# Substitutions in a minibinder against a Frankia gtarii I36 protein

The surface covered by this binder was made mostly of loops, where aromatic and aliphatic side chains lay among polar and charged ones. It belonged to a peptidase inhibitor family I36 protein from Frankia gtarii, and the sequence used may represent one domain of that protein.

Target sequence: PAPGFSTAPTKSGRNDGGGSATHLDGVCNLYSTGDGDLCLWYFQKYWGSHADFYVSDNNLNNNTFSSLGIGQGSQVGNNAESAWNYDQHLTARVYTGVNSTGTWGTISPSSGGDFTSTFINNVESFIWT

Starting minibinder, 82 residues: MSKKELDKELKKFLDKAIEEYGITKEQLLEAYEKLVEAKKKGGIVDYTFTLKSGKKIRVQWPADSGSEEEEFLEMLEELFEQ

Computed backbone of the complex, before any changes:
């Protein structure tokens, strides 16, 4: 598409369509195309403030939990305890270090849960694969 | 109380509210929202929780200078004492 049409969706734009009626008590985007956010929560069981990510993020320490809830305003890096991958096609690969370094694990499409001991409060970046 | 200790206590009290009292996550978020609003504008949180049993517990909590999380913990403690 032309540059004016092809601008990547902004987080705010994708978050505006957000409210998923799909079950998890958070507000995270899932679009009719099957594209969706990776959402990270401050507490286990998808409790507390969450942050949503449409594009890969090489340094979660630069992001804050933005939704209303406990942990709102805290940095996301090293403070996420649960996650859900709303994307229906892509896998989220999470890393313990920034810039895709350290140990990694995956969150399959349309899946998630509490982070294991390796990743809980220890994720600093992720990529879509 | 340190942030780590506060988070631990909050998780414990949230689990208790949900599992023992049958309070919904939606009610807990609504109560938290009212606390945040009251801290911004001044005033009293006046919220009634409806338990799974059908019992209703009214909490009146004057907003104070403590952190939102510390005050929410204290508000939940008040709830459990009823």
């Amino acid at each position: 598409p032309a540059p004016g049409f092809s601008t990547a969706p902004t987080k705010s734009g994708r978050n505006d369509g957000g409210g998923s009626a799909t079950h998890l008590d958070g507000v995270c985007n899932l679009y009719s195309t099957g594209d969706g956010d990776l959402c990270l929560w401050y507490f286990q069981k998808y409790w507390g403030s969450h942050a949503d990510f449409y594009v890969s993020d090489n340094n979660l320490n630069n992001n804050t939990f933005s939704s209303l809830g406990i942990g709102q305003g805290s940095q996301v890096g090293n403070n996420a305890e649960s996650a859900w991958n709303y994307d229906q096609h892509l896998t989220a690969r999470v890393y313990t270090g920034v810039n895709s370094t350290g140990t990694w694990g995956t969150i399959s499409p349309s899946s998630g849960g509490d982070f294991t001991s390796t990743f809980i409060n220890n994720v600093e970046s992720f990529i879509w694969t | 109380m340190s942030k780590k200790e506060l988070d631990k206590e909050l998780k414990k009290f949230l689990d208790k509210a949900i599992e023992e009292y049958g309070i919904t996550k939606e009610q807990l978020l609504e109560a938290y929202e009212k606390l945040v609003e009251a801290k911004k504008k001044g005033g009293i949180v006046d919220y009634t929780f409806t338990l799974k049993s059908g019992k209703k517990i009214r909490v009146q909590w004057p907003a104070d200078s403590g952190s939102e999380e510390e005050e929410f913990l204290e508000m939940l403690e008040e709830l459990f004492e009823q």

The binder's first helix lay against target Tyr42, Phe43 and their neighbours, its second against Trp47 and the loop around Leu68, and its third against Ile70. All structures and binding outcomes here were predictions, with no affinity measurements behind them. Each variant was built from and compared with the running best, initially the starting design.

## Leucine in place of Asp7, aspartate in place of Glu33

Binder Asp7, in the first helix, had hydrogen-bonded to target Tyr42 and rested against both Tyr42 and Phe43. Glu33, in the second helix, had touched target Leu68. With the two substitutions, predicted affinity fell. The binder adopted a different pose, with Leu7 against target Leu68 and Gly69, and Asp33 against target Trp47. Leucine's side chain cannot hydrogen-bond, so a positioning contact may have been lost.

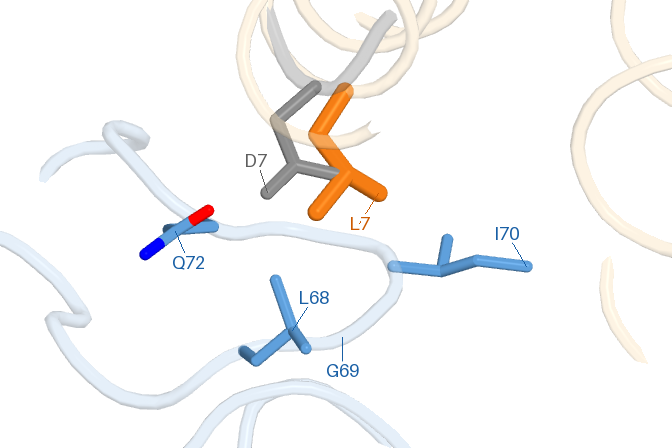
Leucine (orange) in place of Asp7 (gray) near target Leu68, Gly69 and Ile70 (blue), with the old binder laid onto the new pose. Each close-up shows one of several predicted models, with close polar atoms joined by dashes; a bond that most other predictions lack is treated as absent in the text.

## Tyrosine in place of Leu10, glutamine in place of Lys25

Leu10 of the first helix had sat against target Phe43 and Ile70. Lys25 of the second had lain along target Trp47 and hydrogen-bonded to the backbone of target Lys45. This variant was predicted to bind far worse, and it could not be placed reliably on the target. Tyrosine may have been too bulky and polar for leucine's hydrophobic site, though glutamine could also have contributed.

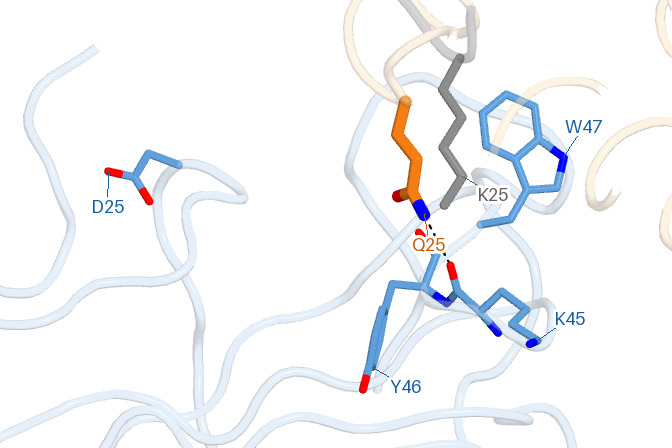
Glutamine in place of Lys25, beside target Lys45, Tyr46 and Trp47.

## Glutamate in place of Asp7, serine in place of Leu28

One substitution lengthened binder Asp7, the hydrogen-bond partner of target Tyr42. The other shortened Leu28, which had met target Trp47 from the second helix. Predicted binding was much weaker, and no dependable arrangement emerged. A small, polar serine would probably cover the indole ring less well than leucine.

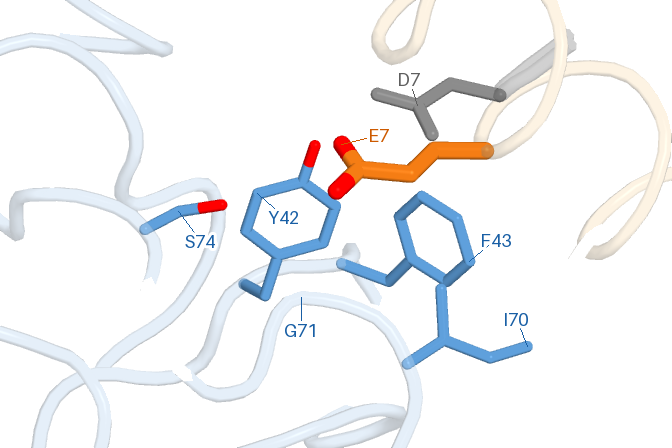
Glutamate in place of Asp7, overlaid on the earlier pose near target Tyr42, Phe43 and Ser74.

## Methionine in place of Lys11, isoleucine in place of Glu33

In the first helix, Lys11 had leaned on target Phe43 and formed a salt bridge with target Glu81, while binder Glu33 had touched target Leu68. Predicted affinity fell sharply, leaving the new contacts uncertain. Methionine resembles lysine's hydrocarbon stem but lacks its charge, so loss of the salt bridge was a plausible cost.

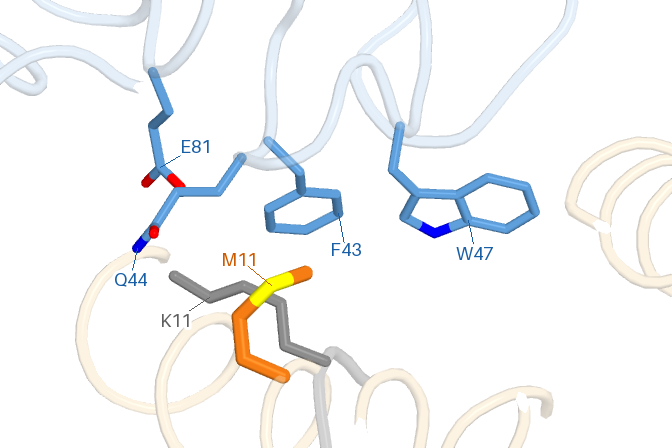
Methionine in place of Lys11, with target Phe43, Trp47 and Glu81.

## Leucine in place of Lys3, glutamate in place of Lys11

Binder Lys3, early in the first helix, had touched and hydrogen-bonded to target Tyr42, and binder Lys11 had paired with target Glu81. The variant was expected to be a much weaker binder. Its position was unresolved, but glutamate could have repelled Glu81, and leucine could not have kept the hydrogen bond.

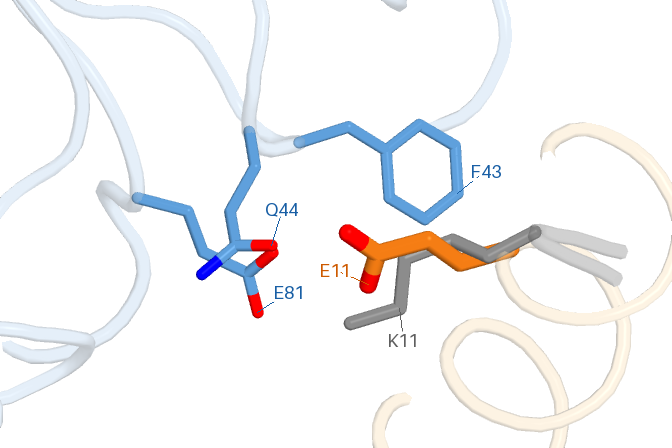
Glutamate in place of Lys11, near target Phe43, Gln44 and Glu81.

## Alanine in place of Glu19, aspartate in place of Glu26

Glu19 of the first helix had only grazed target Lys45, and Glu26 of the second had made no lasting contact with the target. Predicted affinity dropped steeply, with no trustworthy placement of the binder. The old contacts did not explain this loss.

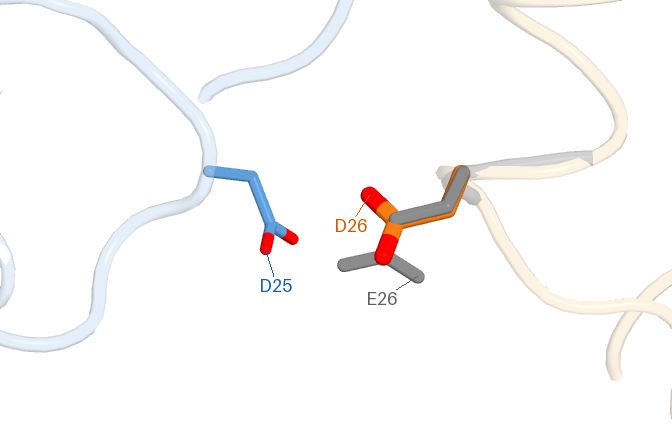
Aspartate in place of Glu26, overlaid on the earlier pose with target Asp25.

## Histidine in place of Lys11, glutamine in place of Asp15

Both of these first-helix residues had formed salt bridges, Lys11 with target Glu81 and Asp15 with target Lys45. The variant was predicted to bind worse, and its geometry remained in doubt. Glutamine is neutral and histidine mostly so, which suggested a poorer charge match with the target.

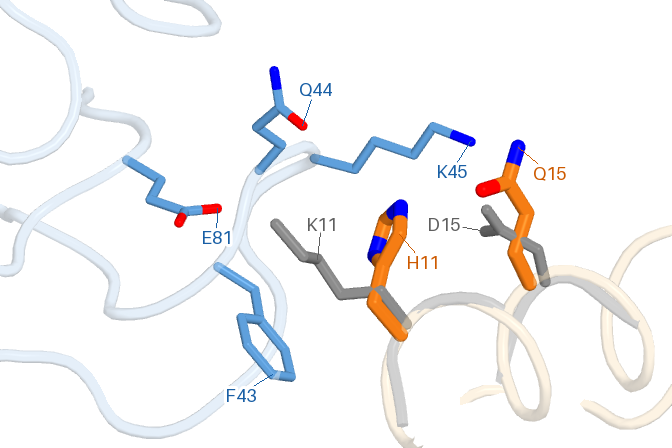
Histidine in place of Lys11 and glutamine in place of Asp15, overlaid on the earlier pose near target Lys45 and Glu81.

## Tryptophan in place of Leu29, isoleucine in place of Phe72

Leu29 had reached target Leu68 from the second helix, and Phe72 had reached target Ile70 from the third. Predicted binding became far weaker, and no clear interface was found. Both positions stayed hydrophobic, so a mismatch in size or shape was a likely cause.

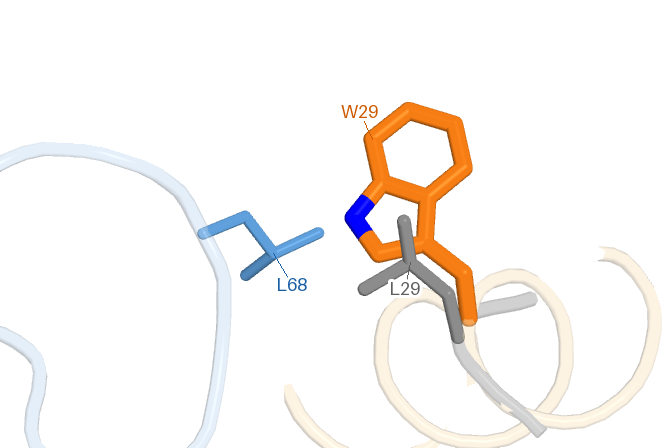
Tryptophan in place of Leu29, overlaid on the earlier pose beside target Leu68.

## Glutamate in place of Leu10, tryptophan in place of Tyr32

Binder Leu10 had contacted target Phe43 and Ile70, while Tyr32 of the second helix had covered target Leu68, Gly69 and Ile70. A large fall in predicted affinity followed, without a credible pose. Burying a carboxylate among nonpolar groups is costly, and the larger tryptophan may also have fitted the loop poorly.

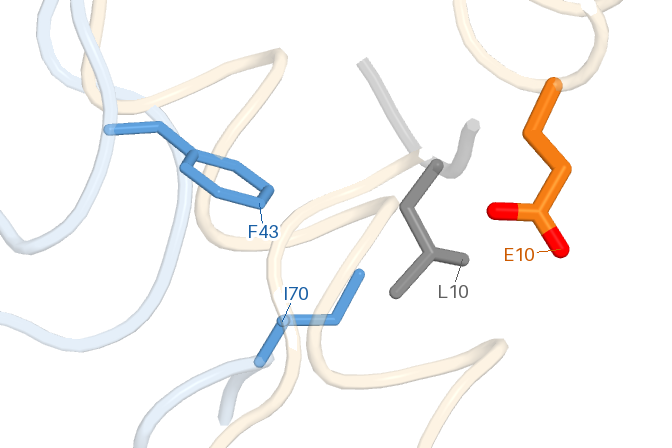
Glutamate in place of Leu10, overlaid on the earlier pose with target Phe43 and Ile70.

## Glutamate in place of Lys11, proline in place of Asp64

Binder Lys11 had engaged target Phe43 and Glu81, whereas Asp64, in a binder loop, had no regular partner on the target. This combination was predicted to bind much worse, and its contacts could not be assigned. Repulsion from Glu81 was again plausible, although proline might also have strained the loop. The starting design remained the running best.

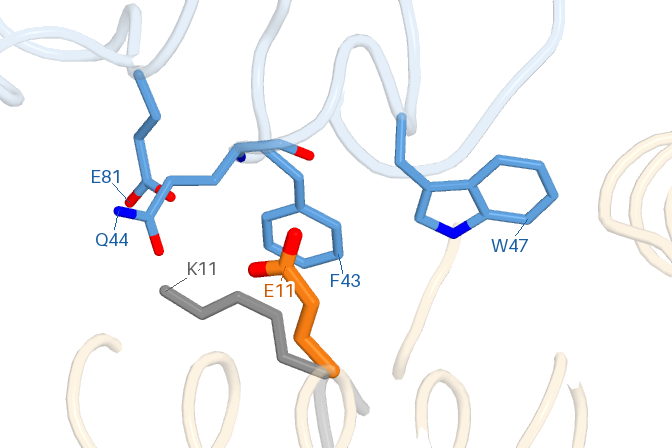
Glutamate in place of Lys11, overlaid on the earlier pose near target Phe43, Trp47 and Glu81.

## Tryptophan in place of Leu14, isoleucine in place of Lys25

Leu14 of the first helix had touched target Phe43 and Trp47. Binder Lys25 had also touched Trp47 and had hydrogen-bonded to the target backbone at Lys45. Predicted affinity rose, and both substitutions were carried forward in the new running best.

The pose shifted, setting Trp14 against target Phe43 and Ile70, and Ile25 against target Trp47. Binder Asp7 left target Phe43 but gained hydrogen bonds to Ser74 and Asn79. Binder Lys3 lost its hydrogen bond to target Tyr42 and came to touch Ser74, while binder Leu10 lost contact with Phe43. More nonpolar surface around the target's rings may have helped, but the effects of the two substitutions and the shift could not be separated.

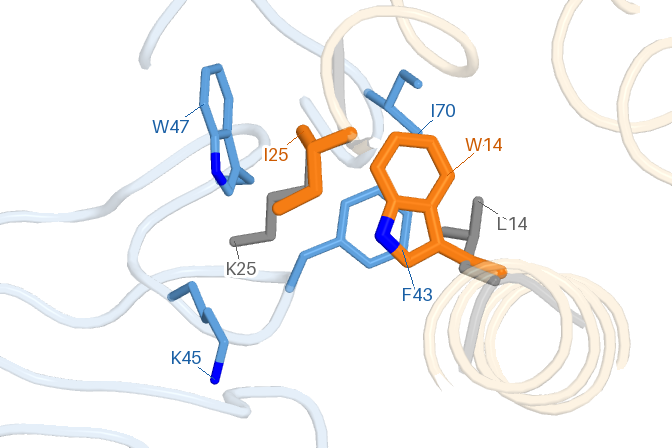
Tryptophan in place of Leu14 and isoleucine in place of Lys25 near target Phe43, Trp47 and Ile70, with the old binder laid onto the new pose.

## Tyrosine in place of Trp14, methionine in place of Leu29

In the running best, binder Trp14 had rested on target Phe43 and Ile70, and binder Leu29 on target Trp47. Predicted binding was much stronger, and this variant became the running best with both substitutions kept.

Tyr14 contacted target Phe43, Gln44 and Trp47 and hydrogen-bonded to the Gln44 backbone, while Met29 stayed against Trp47. Binder Leu10 gained contact with target Tyr42 and Phe43, and binder Ile18 with target Lys45. Tyrosine probably suited this site by offering a ring to the aromatic side chains and a hydroxyl to the backbone. Flexible methionine may have shared in the gain.

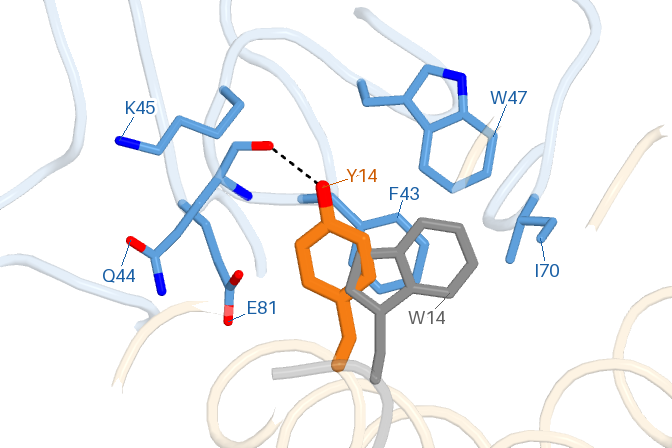
Tyrosine in place of Trp14, among target Phe43, Gln44 and Trp47.

## Arginine in place of Lys11, glycine in place of Asp15

By this stage binder Lys11 lay against target Tyr42, Phe43 and Glu81, with hydrogen bonds to the backbone of Tyr42 and Asn79 and the side chains of Asn79 and Asn121. Binder Asp15 hydrogen-bonded to target Gln44 but sat near the like charge of Glu81. The variant was expected to be a far weaker binder, and no reliable complex emerged. Arginine kept the charge, but its broad tip may not have fitted lysine's site, and glycine could have loosened the helix.

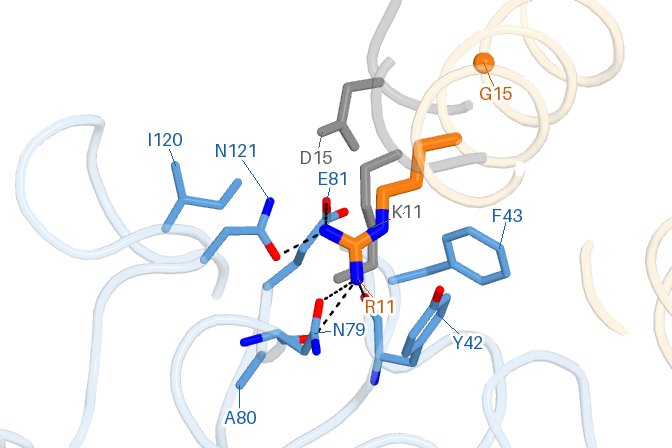
Arginine in place of Lys11 and glycine in place of Asp15, with target Tyr42, Asn79, Glu81 and Asn121.

## Leucine in place of Tyr14, aspartate in place of Phe72

Binder Tyr14 had touched target Phe43 and Trp47 and bonded to the Gln44 backbone. Binder Phe72 had come to contact target Phe43, Trp47 and Ile70. Predicted affinity fell greatly, and the pose was uncertain. Returning to leucine removed the ring and hydroxyl, while aspartate probably brought an unfavourable charge to the hydrophobic patch.

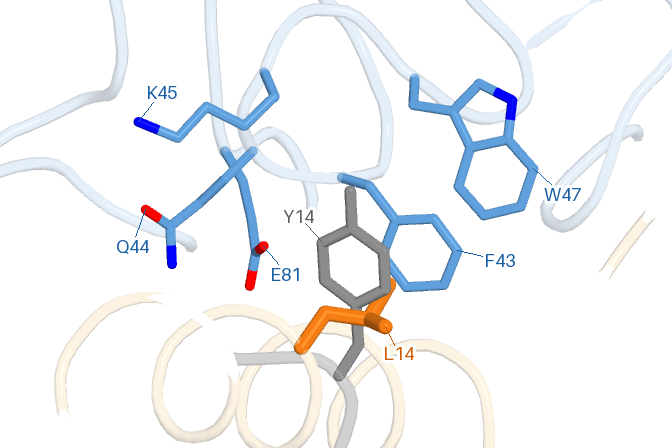
Leucine in place of Tyr14, overlaid on the earlier pose near target Phe43, Gln44 and Trp47.

## Glutamate in place of Lys11, lysine in place of Ile25

Binder Lys11 had donated hydrogen bonds beside target Glu81, and binder Ile25 had lain against target Lys45 and Trp47. This pair was predicted to bind far worse, with no well-defined contacts. A carboxylate cannot stand in for lysine as a donor, and restoring Lys25 may have put a positive charge too near target Lys45 in the shifted pose.

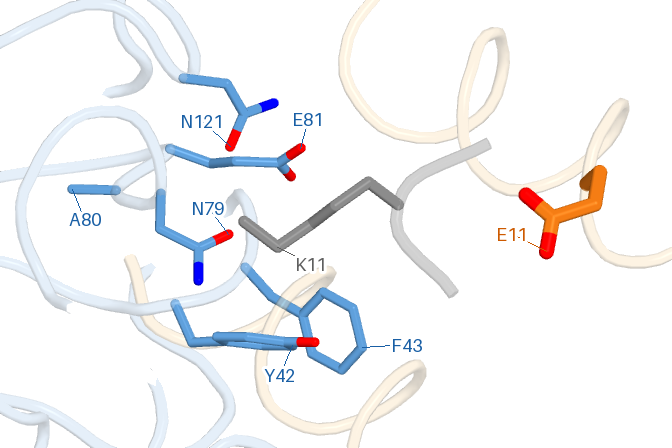
Glutamate in place of Lys11, overlaid on the earlier pose near target Asn79, Glu81 and Asn121.

## Glutamine in place of Ile25, asparagine in place of Phe72

Both binder residues had touched target Trp47, with Ile25 also reaching target Lys45, and Phe72 reaching target Phe43 and Ile70. With amides at both positions, predicted binding was much weaker, and the binder's placement was unsettled. Even uncharged polar groups seemed poor replacements for this hydrophobic cover.

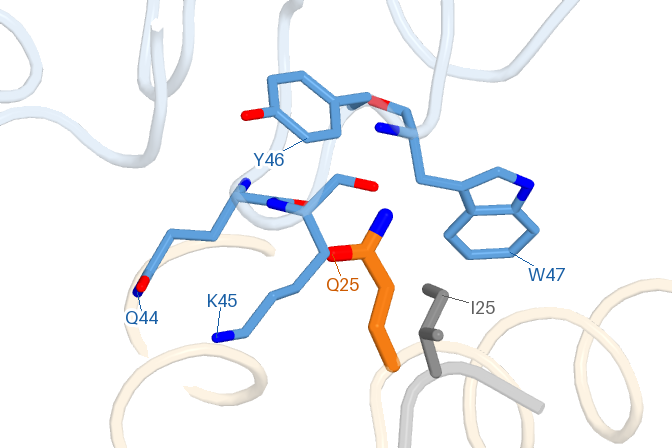
Glutamine in place of Ile25, overlaid on the earlier pose beside target Lys45 and Trp47.

## The final design and what the target favoured

The best design overall carried tyrosine in place of Leu14, isoleucine in place of Lys25 and methionine in place of Leu29. It was predicted to bind far better than the starting design, and its interface was modelled with confidence.

Final sequence: MSKKELDKELKKFYDKAIEEYGITIEQLMEAYEKLVEAKKKGGIVDYTFTLKSGKKIRVQWPADSGSEEEEFLEMLEELFEQ

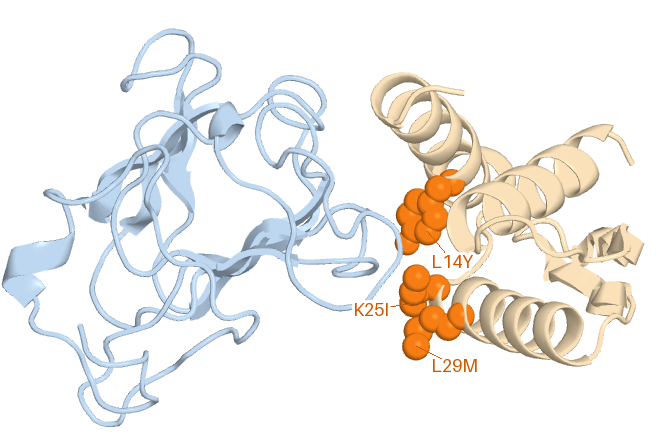
The final complex, with the target pale blue, the binder pale orange and side chains that differ from the start as orange spheres.

The predictions favoured hydrophobic cover over target Phe43, Trp47 and Ile70. The binder supplied it through nonaromatic side chains at Leu10, Ile25 and Met29 and rings at Tyr14, Tyr32 and Phe72, with Tyr14 also bonding to the target backbone. Beside this patch, they favoured a short acid at binder position 7, facing target Tyr42, Ser74 and Asn79, and lysine at position 11, among target Asn79, Glu81 and Asn121. Binder Lys3, Asp15, Glu19 and Glu69 added further hydrogen bonds.

Predicted affinity fell in every variant that replaced binder Asp7, Leu10, Lys11, Asp15 or Phe72. Because substitutions always came in pairs, the role of each position remained an inference. The patterns most consistently disfavoured were replacing Lys11, whether or not the charge was kept, and putting polar or charged side chains where Leu10 and Phe72 met the target's hydrophobic patch.